The target was a CARD domain-containing protein from Neogobius melanostomus.

Target sequence: MAGNLDKLRVEFVEGITTGVLNQLMDDLLAEGVLNPGEKDHILEKHTIRADRARDLFDTVRKKGNTSIKIMMERLQTRDPALYNHLMPQ

Starting minibinder: MKERIRRKARRLRRRAKERPPKVRRELERMLDDLERKLAAARTAAEEEALSDALFEIMLFYIYNKDEN

Predicted starting complex, target first:
């Protein structure tokens, strides 16, 4: 499981745009997966898109696989092309 | 929730045929265990845990295309 999440992380970071990243963080706030302090910390600690994406992924991963599942479901709505790349069915 | 999980599991079982024999057998084993537990599940918490388990099986399918 951990190795598969590491592969997902690489593709997520590589493919996500700044706009979608911001939308995703707001969706995760609404879902209760992310709290405002965590969002603020991610944005204040990093200025580079890839670093923000890594921190978001790692923050959500620490909360368990349910939280990663929720994040991927929100990504499917926000960027279906990226989602289909990460989760080819 | 149970029906949504069953529908996704059936799709994933069909997709497992695309994988090399060792990977396919492991996928089928995991899906068999999932479906057995799903039939026995009585609470929403049990169903959510099985939904999480299905997500893990899906990641295994996606990121294990080769037997190595």
């Amino acid at each position: 499981m951990a190795g598969n999440l590491d592969k997902l992380r690489v593709e997520f970071v590589e493919g996500i745009t700044t706009g979608v990243l911001n939308q995703l963080m707001d969706d995760l706030l609404a879902e209760g997966v992310l709290n405002p302090g965590e969002k603020d910390h991610i944005l204040e600690k990093h200025t580079i898109r890839a670093d923000r994406a890594r921190d978001l992924f790692d923050t959500v991963r620490k909360k368990g696989n349910t939280s990663i599942k929720i994040m991927m479901e929100r990504l499917q709505t926000r960027d279906p092309a990226l989602y289909n790349h990460l989760m080819p069915q | 929730m149970k029906e949504r999980i069953r529908r996704k599991a059936r799709r994933l079982r069909r997709r497992a045929k695309e994988r090399p024999p060792k990977v396919r057998r492991e996928l089928e084993r995991m899906l068999d265990d999932l479906e057995r537990k799903l039939a026995a599940a009585r609470t929403a918490a049990e169903e959510e845990a099985l939904s999480d388990a299905l997500f893990e099986i899906m990641l295994f399918y996606i990121y294990n295309k080769d037997e190595n």

All structures and mutation effects here came from computation, and none was measured experimentally.

With E56Q and L59I, the complex was predicted to form about as readily as with the starting design, which remained the current lead. On the binder's third helix, Q56 kept the hydrogen bond to target N65 and packed there instead of on target M1. I59 held target M87 but traded target M1, L5 and L8 for N4, while binder F55 lost target I68.

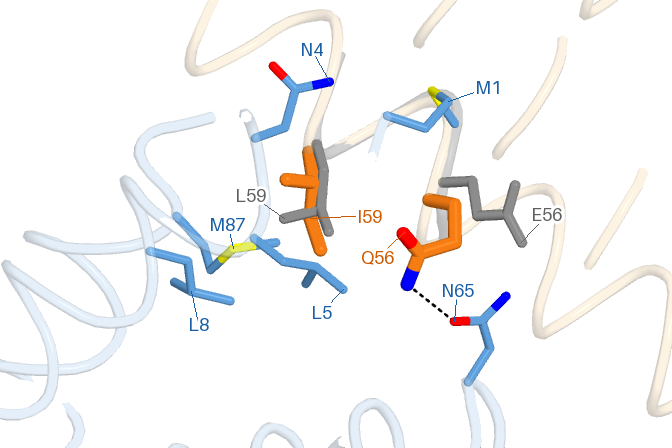
L59I and E56Q near target M1, N4, L5, L8, N65 and M87, with old side chains gray, new ones orange and target residues blue. Dashes in these pictures mark polar contacts in a single prediction; the text counts only contacts that most of the models share.

Grafting L59Q onto the current lead greatly loosened its predicted grip. The leucine had rested against target M1, L5, L8 and M87, and the variant had no reliable bound structure. A polar amide probably suited that greasy patch poorly.

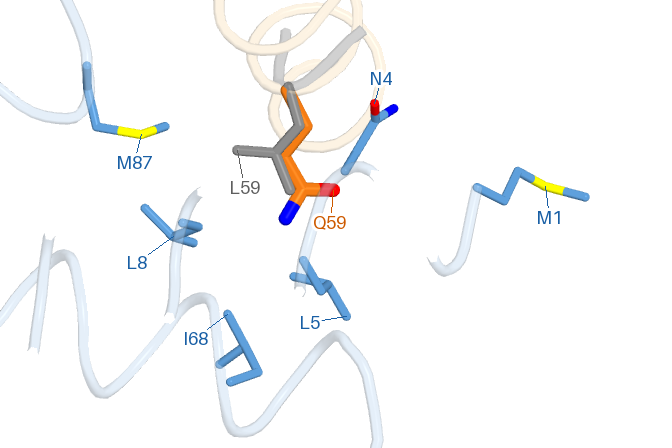
L59Q among target M1, L5, L8 and M87.

The computed outcome of I62Y was negative for binding. Near the end of helix 3, tyrosine kept isoleucine's packing on target M87 and P88 and added a hydrogen bond to the latter's backbone. However, binder E56 lost target M1, binder L59 lost target M87, and binder Y63 lost its backbone hydrogen bond to target K7. The larger ring may have displaced its neighbours.

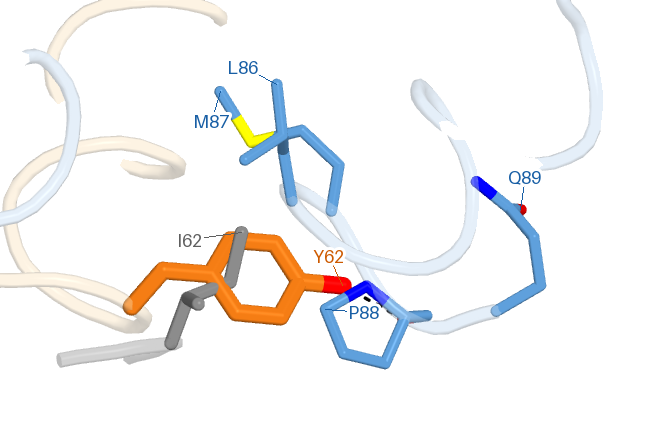
I62Y beside target M87 and P88.

As far as predicted binding went, combining R11H, S51K and I62G was strongly detrimental. Originally, R11 on helix 1 touched target Q89, S51 hydrogen-bonded to target K69, and I62 covered target M87 and P88. No convincing complex emerged. Lysine facing lysine and glycine weakening a helix were both plausible causes.

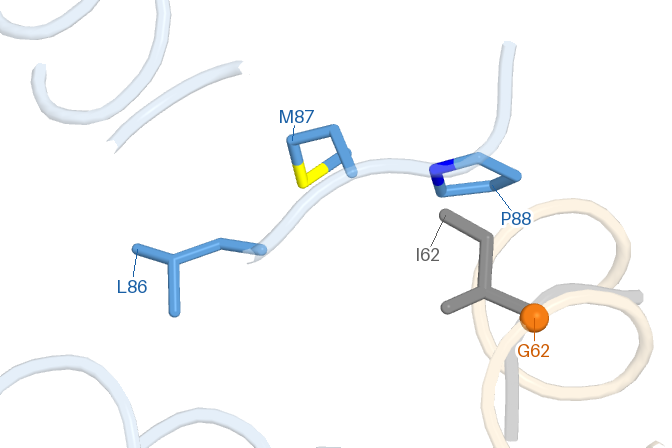
I62G beside target L86, M87 and P88.

The binder was altered by R15I, F55Y and I62F, and its modelled grip became far looser. R15 on helix 1 had bonded to the backbone of target Q89, and F55 had nestled against target I68, K69, M72 and M87. Without a dependable bound model, I couldn't separate the loss of arginine from the added hydroxyl or the extra bulk at 62.

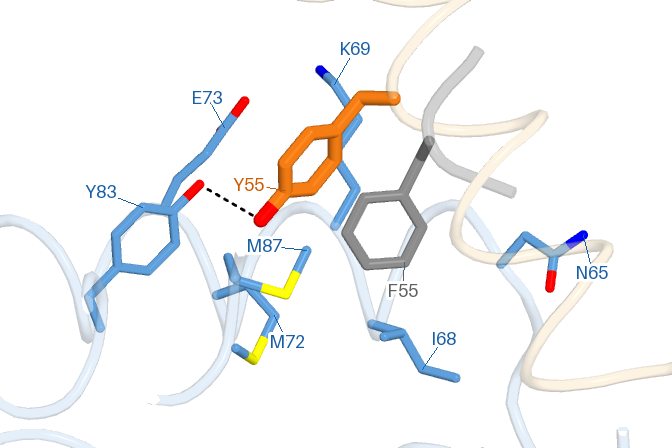
F55Y among target I68, K69, M72 and M87.

After M58H, the complex was expected to form more readily, and this variant became the current lead. On helix 3, histidine retained methionine's contact with target M87 and added a hydrogen bond to the backbone of target P88. Binder Y63 gained target N4 but lost its bond to the backbone of target L86. A ring able to both pack and hydrogen-bond seemed to suit the target's tail.

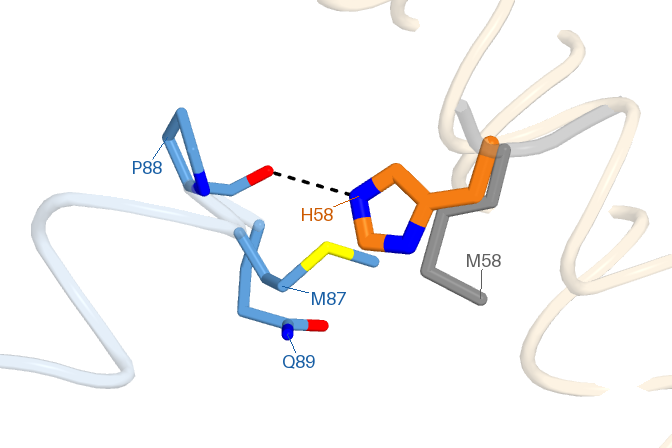
M58H beside target M87, P88 and Q89.

Adding R11K and A49Q to the current lead weakened its predicted hold. In that lead, R11 both touched and hydrogen-bonded to target Q89, whereas lysine only touched it. Position 49 on helix 3 made no lasting contact either way, so the lost bond was the likelier, though unproven, cause.

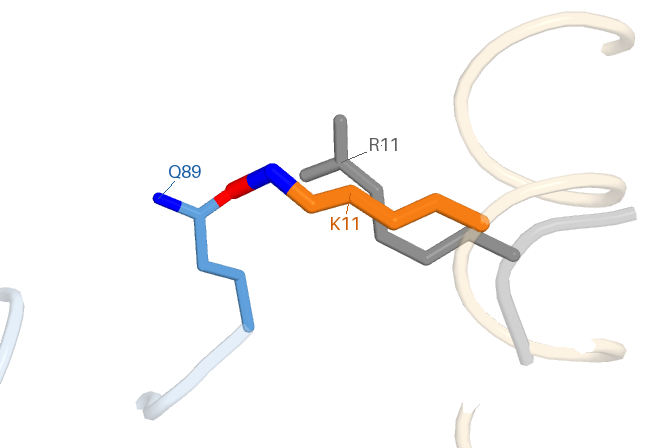
R11K beside target Q89.

For F55Q, H58Y and N64T together, the computed result was sharply negative. They replaced the phenylalanine on the target's hydrophobic patch, the histidine bonded to target P88, and a loop asparagine bonded to target N4. The variant could not be placed confidently, leaving each mutation's share unknown.

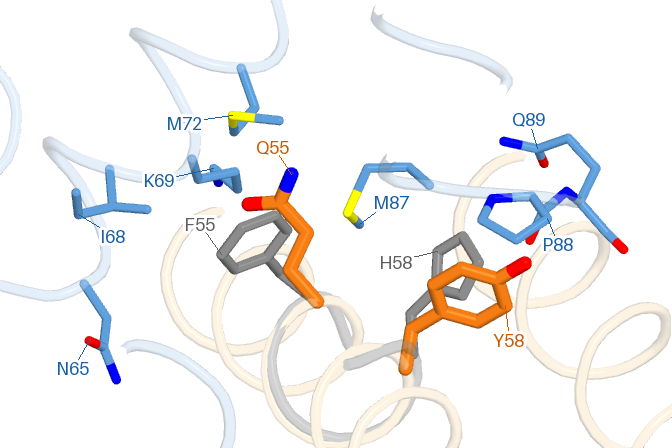
F55Q and H58Y laid onto the earlier design's pose, near target I68, K69, M72, M87 and P88.

For predicted binding, D52Y with Y63L was highly detrimental. On helix 3, D52 had made a hydrogen bond to target T66 and a salt bridge to target K69, while Y63 lay against target N4, K7 and L8. No trustworthy complex resulted, perhaps because the charge and that aromatic contact were removed together.

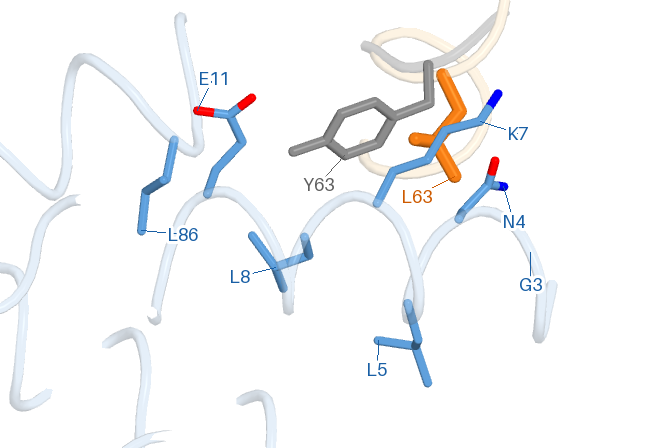
Y63L laid onto the earlier design's pose, near target N4, K7 and L8.

The binder received R11Y and D52N, which loosened its computed grip. Y11 only grazed target Q89. N52 hydrogen-bonded to target T66 and K69 but, being neutral, gave up the salt bridge. Despite some gains elsewhere, binder F55 lost target M72 and M87, and binder H58 lost its bond to target P88, suggesting a shift across the interface.

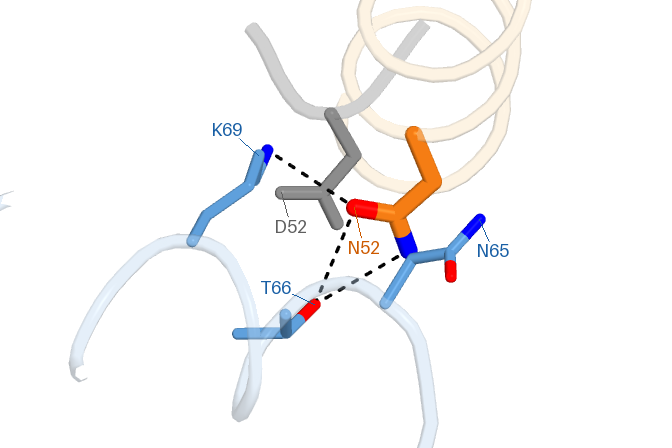
D52N beside target N65, T66 and K69.

With E47L, the complex was predicted to form about as readily as before, so the current lead stayed. Neither glutamate nor leucine at this helix 3 position made sustained contact with the target.

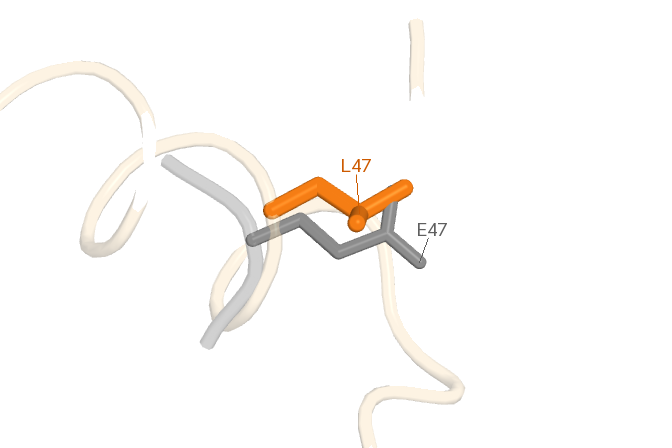
E47L, with no target residue near enough to draw.

Putting R11S and Y63H on the current lead greatly weakened its modelled hold. Serine hardly reached target Q89, where arginine had bonded. H63 hydrogen-bonded to target N4 but gave up tyrosine's contacts with target K7 and L8, and binder N64 lost its own bond to target N4. Either smaller side chain could have contributed.

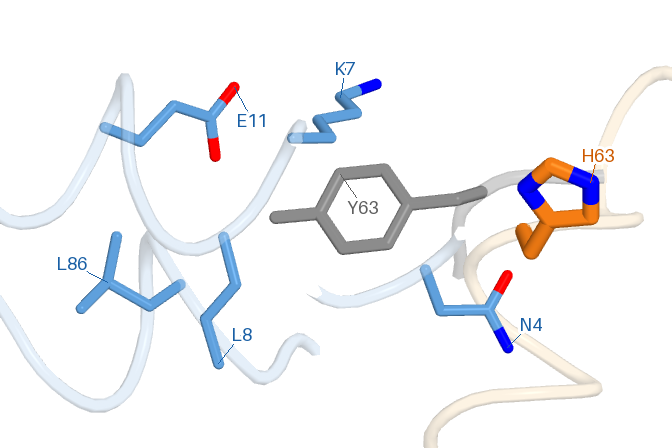
Y63H near target N4, K7 and L8.

The computed outcome of E47L, E48D and D52T was positive for binding, and all three entered the current lead. L47 still made no steady contact. T52 kept the hydrogen bond and packing with target T66 and added packing on target N65, while binder L59 picked up target L8. The salt bridges from binder positions 48 and 52 to target K69 both disappeared, so they were apparently dispensable here. Threonine's fit may have compensated, but no variant isolated it.

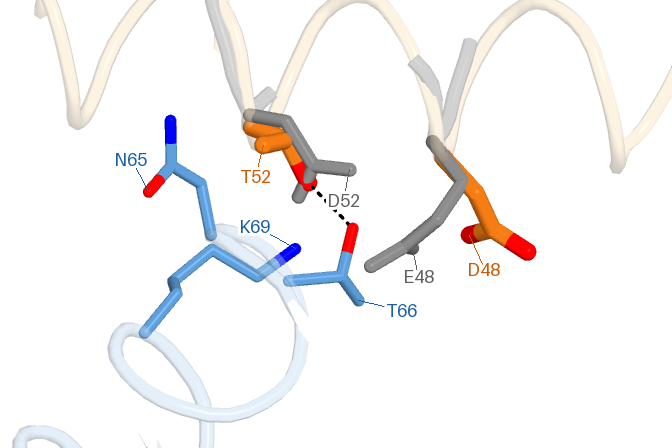
D52T and E48D near target N65, T66 and K69.

In terms of expected binding, F55L, H58L and Y61A together were very harmful. L55 kept target I68 and K69 but no longer reached target M72 or M87. L58 touched target M87 but could not hydrogen-bond to the tail, and binder R15 lost its bond there too. Position 61 on helix 3 had no stable contact before or after, which pointed toward the two leucines.

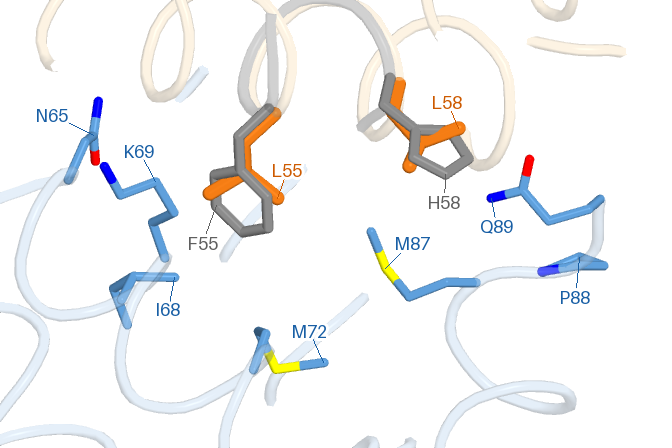
F55L and H58L near target I68, K69, M72, M87 and P88.

The binder was changed by E56S, and its predicted grip slackened. Glutamate had packed against target M1 and N65 and hydrogen-bonded to the latter. Serine kept only target M1, probably being too short to bridge the two.

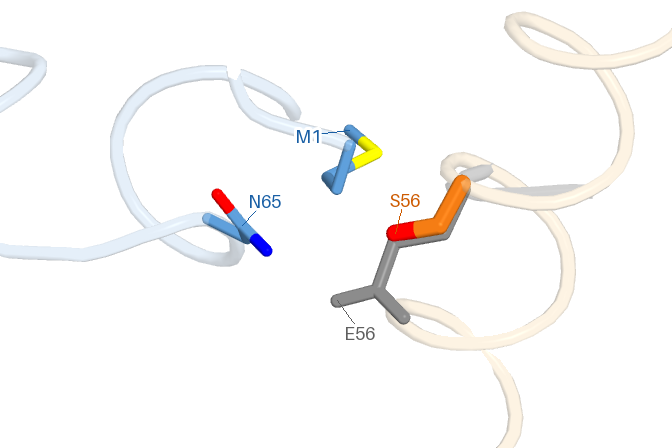
E56S near target M1 and N65.

With Y61H, Y63F and N64R, the complex was expected to form far less readily. Position 61 stayed out of steady contact. F63 still lay against target N4, K7 and L8, but its backbone hydrogen bond to target K7 was gone, and R64 lost asparagine's bond to target N4. Packing alone apparently wasn't enough here, although the missing hydroxyl could not be singled out.

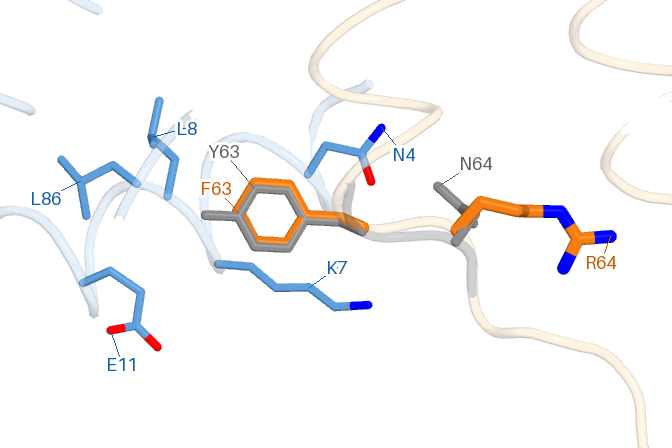
Y63F and N64R near target N4, K7 and L8.

Grafting E56D and F60Y onto the current lead loosened its computed hold. D56 kept glutamate's contacts with target M1 and N65, and either ring at position 60 on helix 3 merely brushed target N4. The contacts did not explain this result.

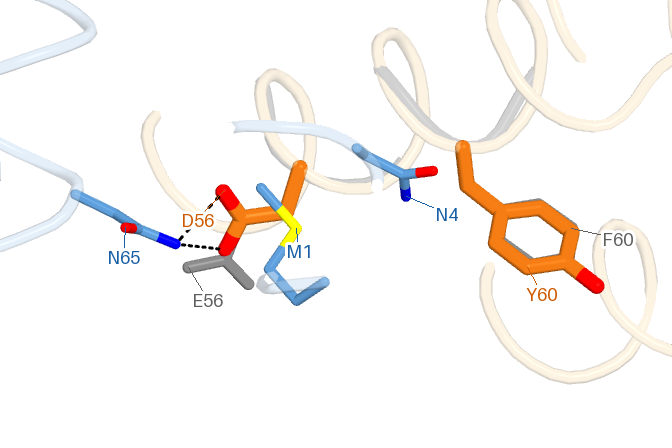
E56D and F60Y near target M1, N4 and N65.

For A44R with I62V, the computed effect on binding was positive, and both joined the current lead. Position 44, early in helix 3, made no persistent contact either way. Valine kept isoleucine's packing on target M87 and P88. Binder H58 gained a hydrogen bond to the backbone of target M87, binder L59 reached target L5, and binder R15 settled against target Q89. The smaller side chain may have allowed closer seating, though A44R could also have helped.

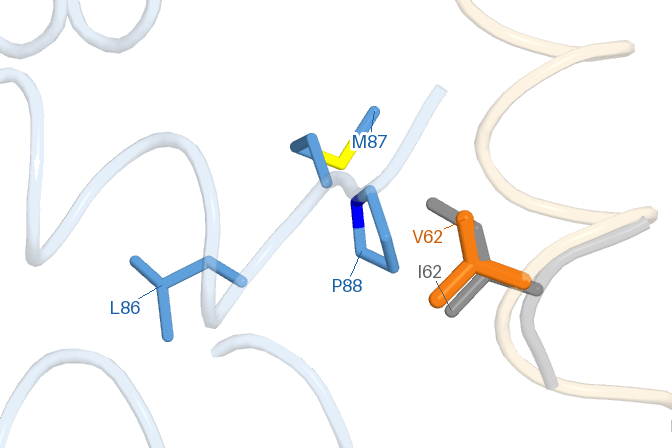
I62V beside target L86, M87 and P88.

That variant was the best overall. It carried A44R, E47L, E48D, D52T, M58H and I62V, had a confidently modelled interface, and was predicted to bind far better than the starting design.

Final sequence: MKERIRRKARRLRRRAKERPPKVRRELERMLDDLERKLAAARTRAELDALSTALFEIHLFYVYNKDEN

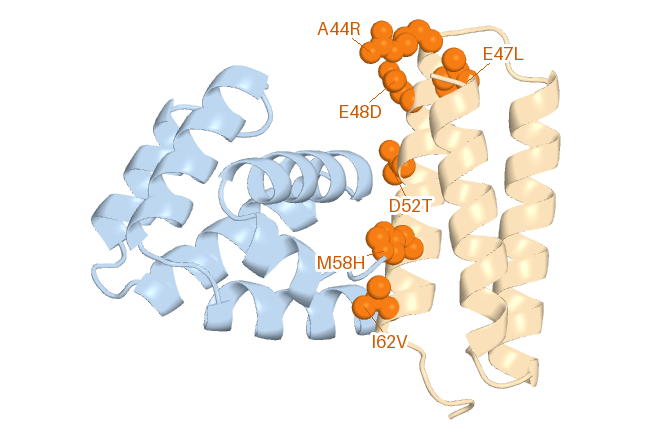
The whole final complex, with the target pale blue, the binder pale orange and side chains that differ from the start as orange spheres.

For this target, the predictions favored a hydrophobic stripe along binder helix 3. That meant phenylalanine at 55 spanning target I68, K69, M72 and M87, an aliphatic residue such as leucine at 59, compact valine at 62 against target M87 and P88, and tyrosine at 63 over target N4, K7 and L8.

Around that stripe they favored hydrogen bonds: binder H58 and R15 to the backbone of the target's tail, binder S51 to target K69, binder T52 to target T66, binder E56 to target N65, and binder N64 to target N4. Salt bridges to target K69 appeared optional. The clearest things to avoid in the binder were glutamine at 59, a bulky tyrosine at 62 and a short serine at 56. Every variant replacing binder F55 or Y63 also fared far worse in the predictions, though always alongside other mutations.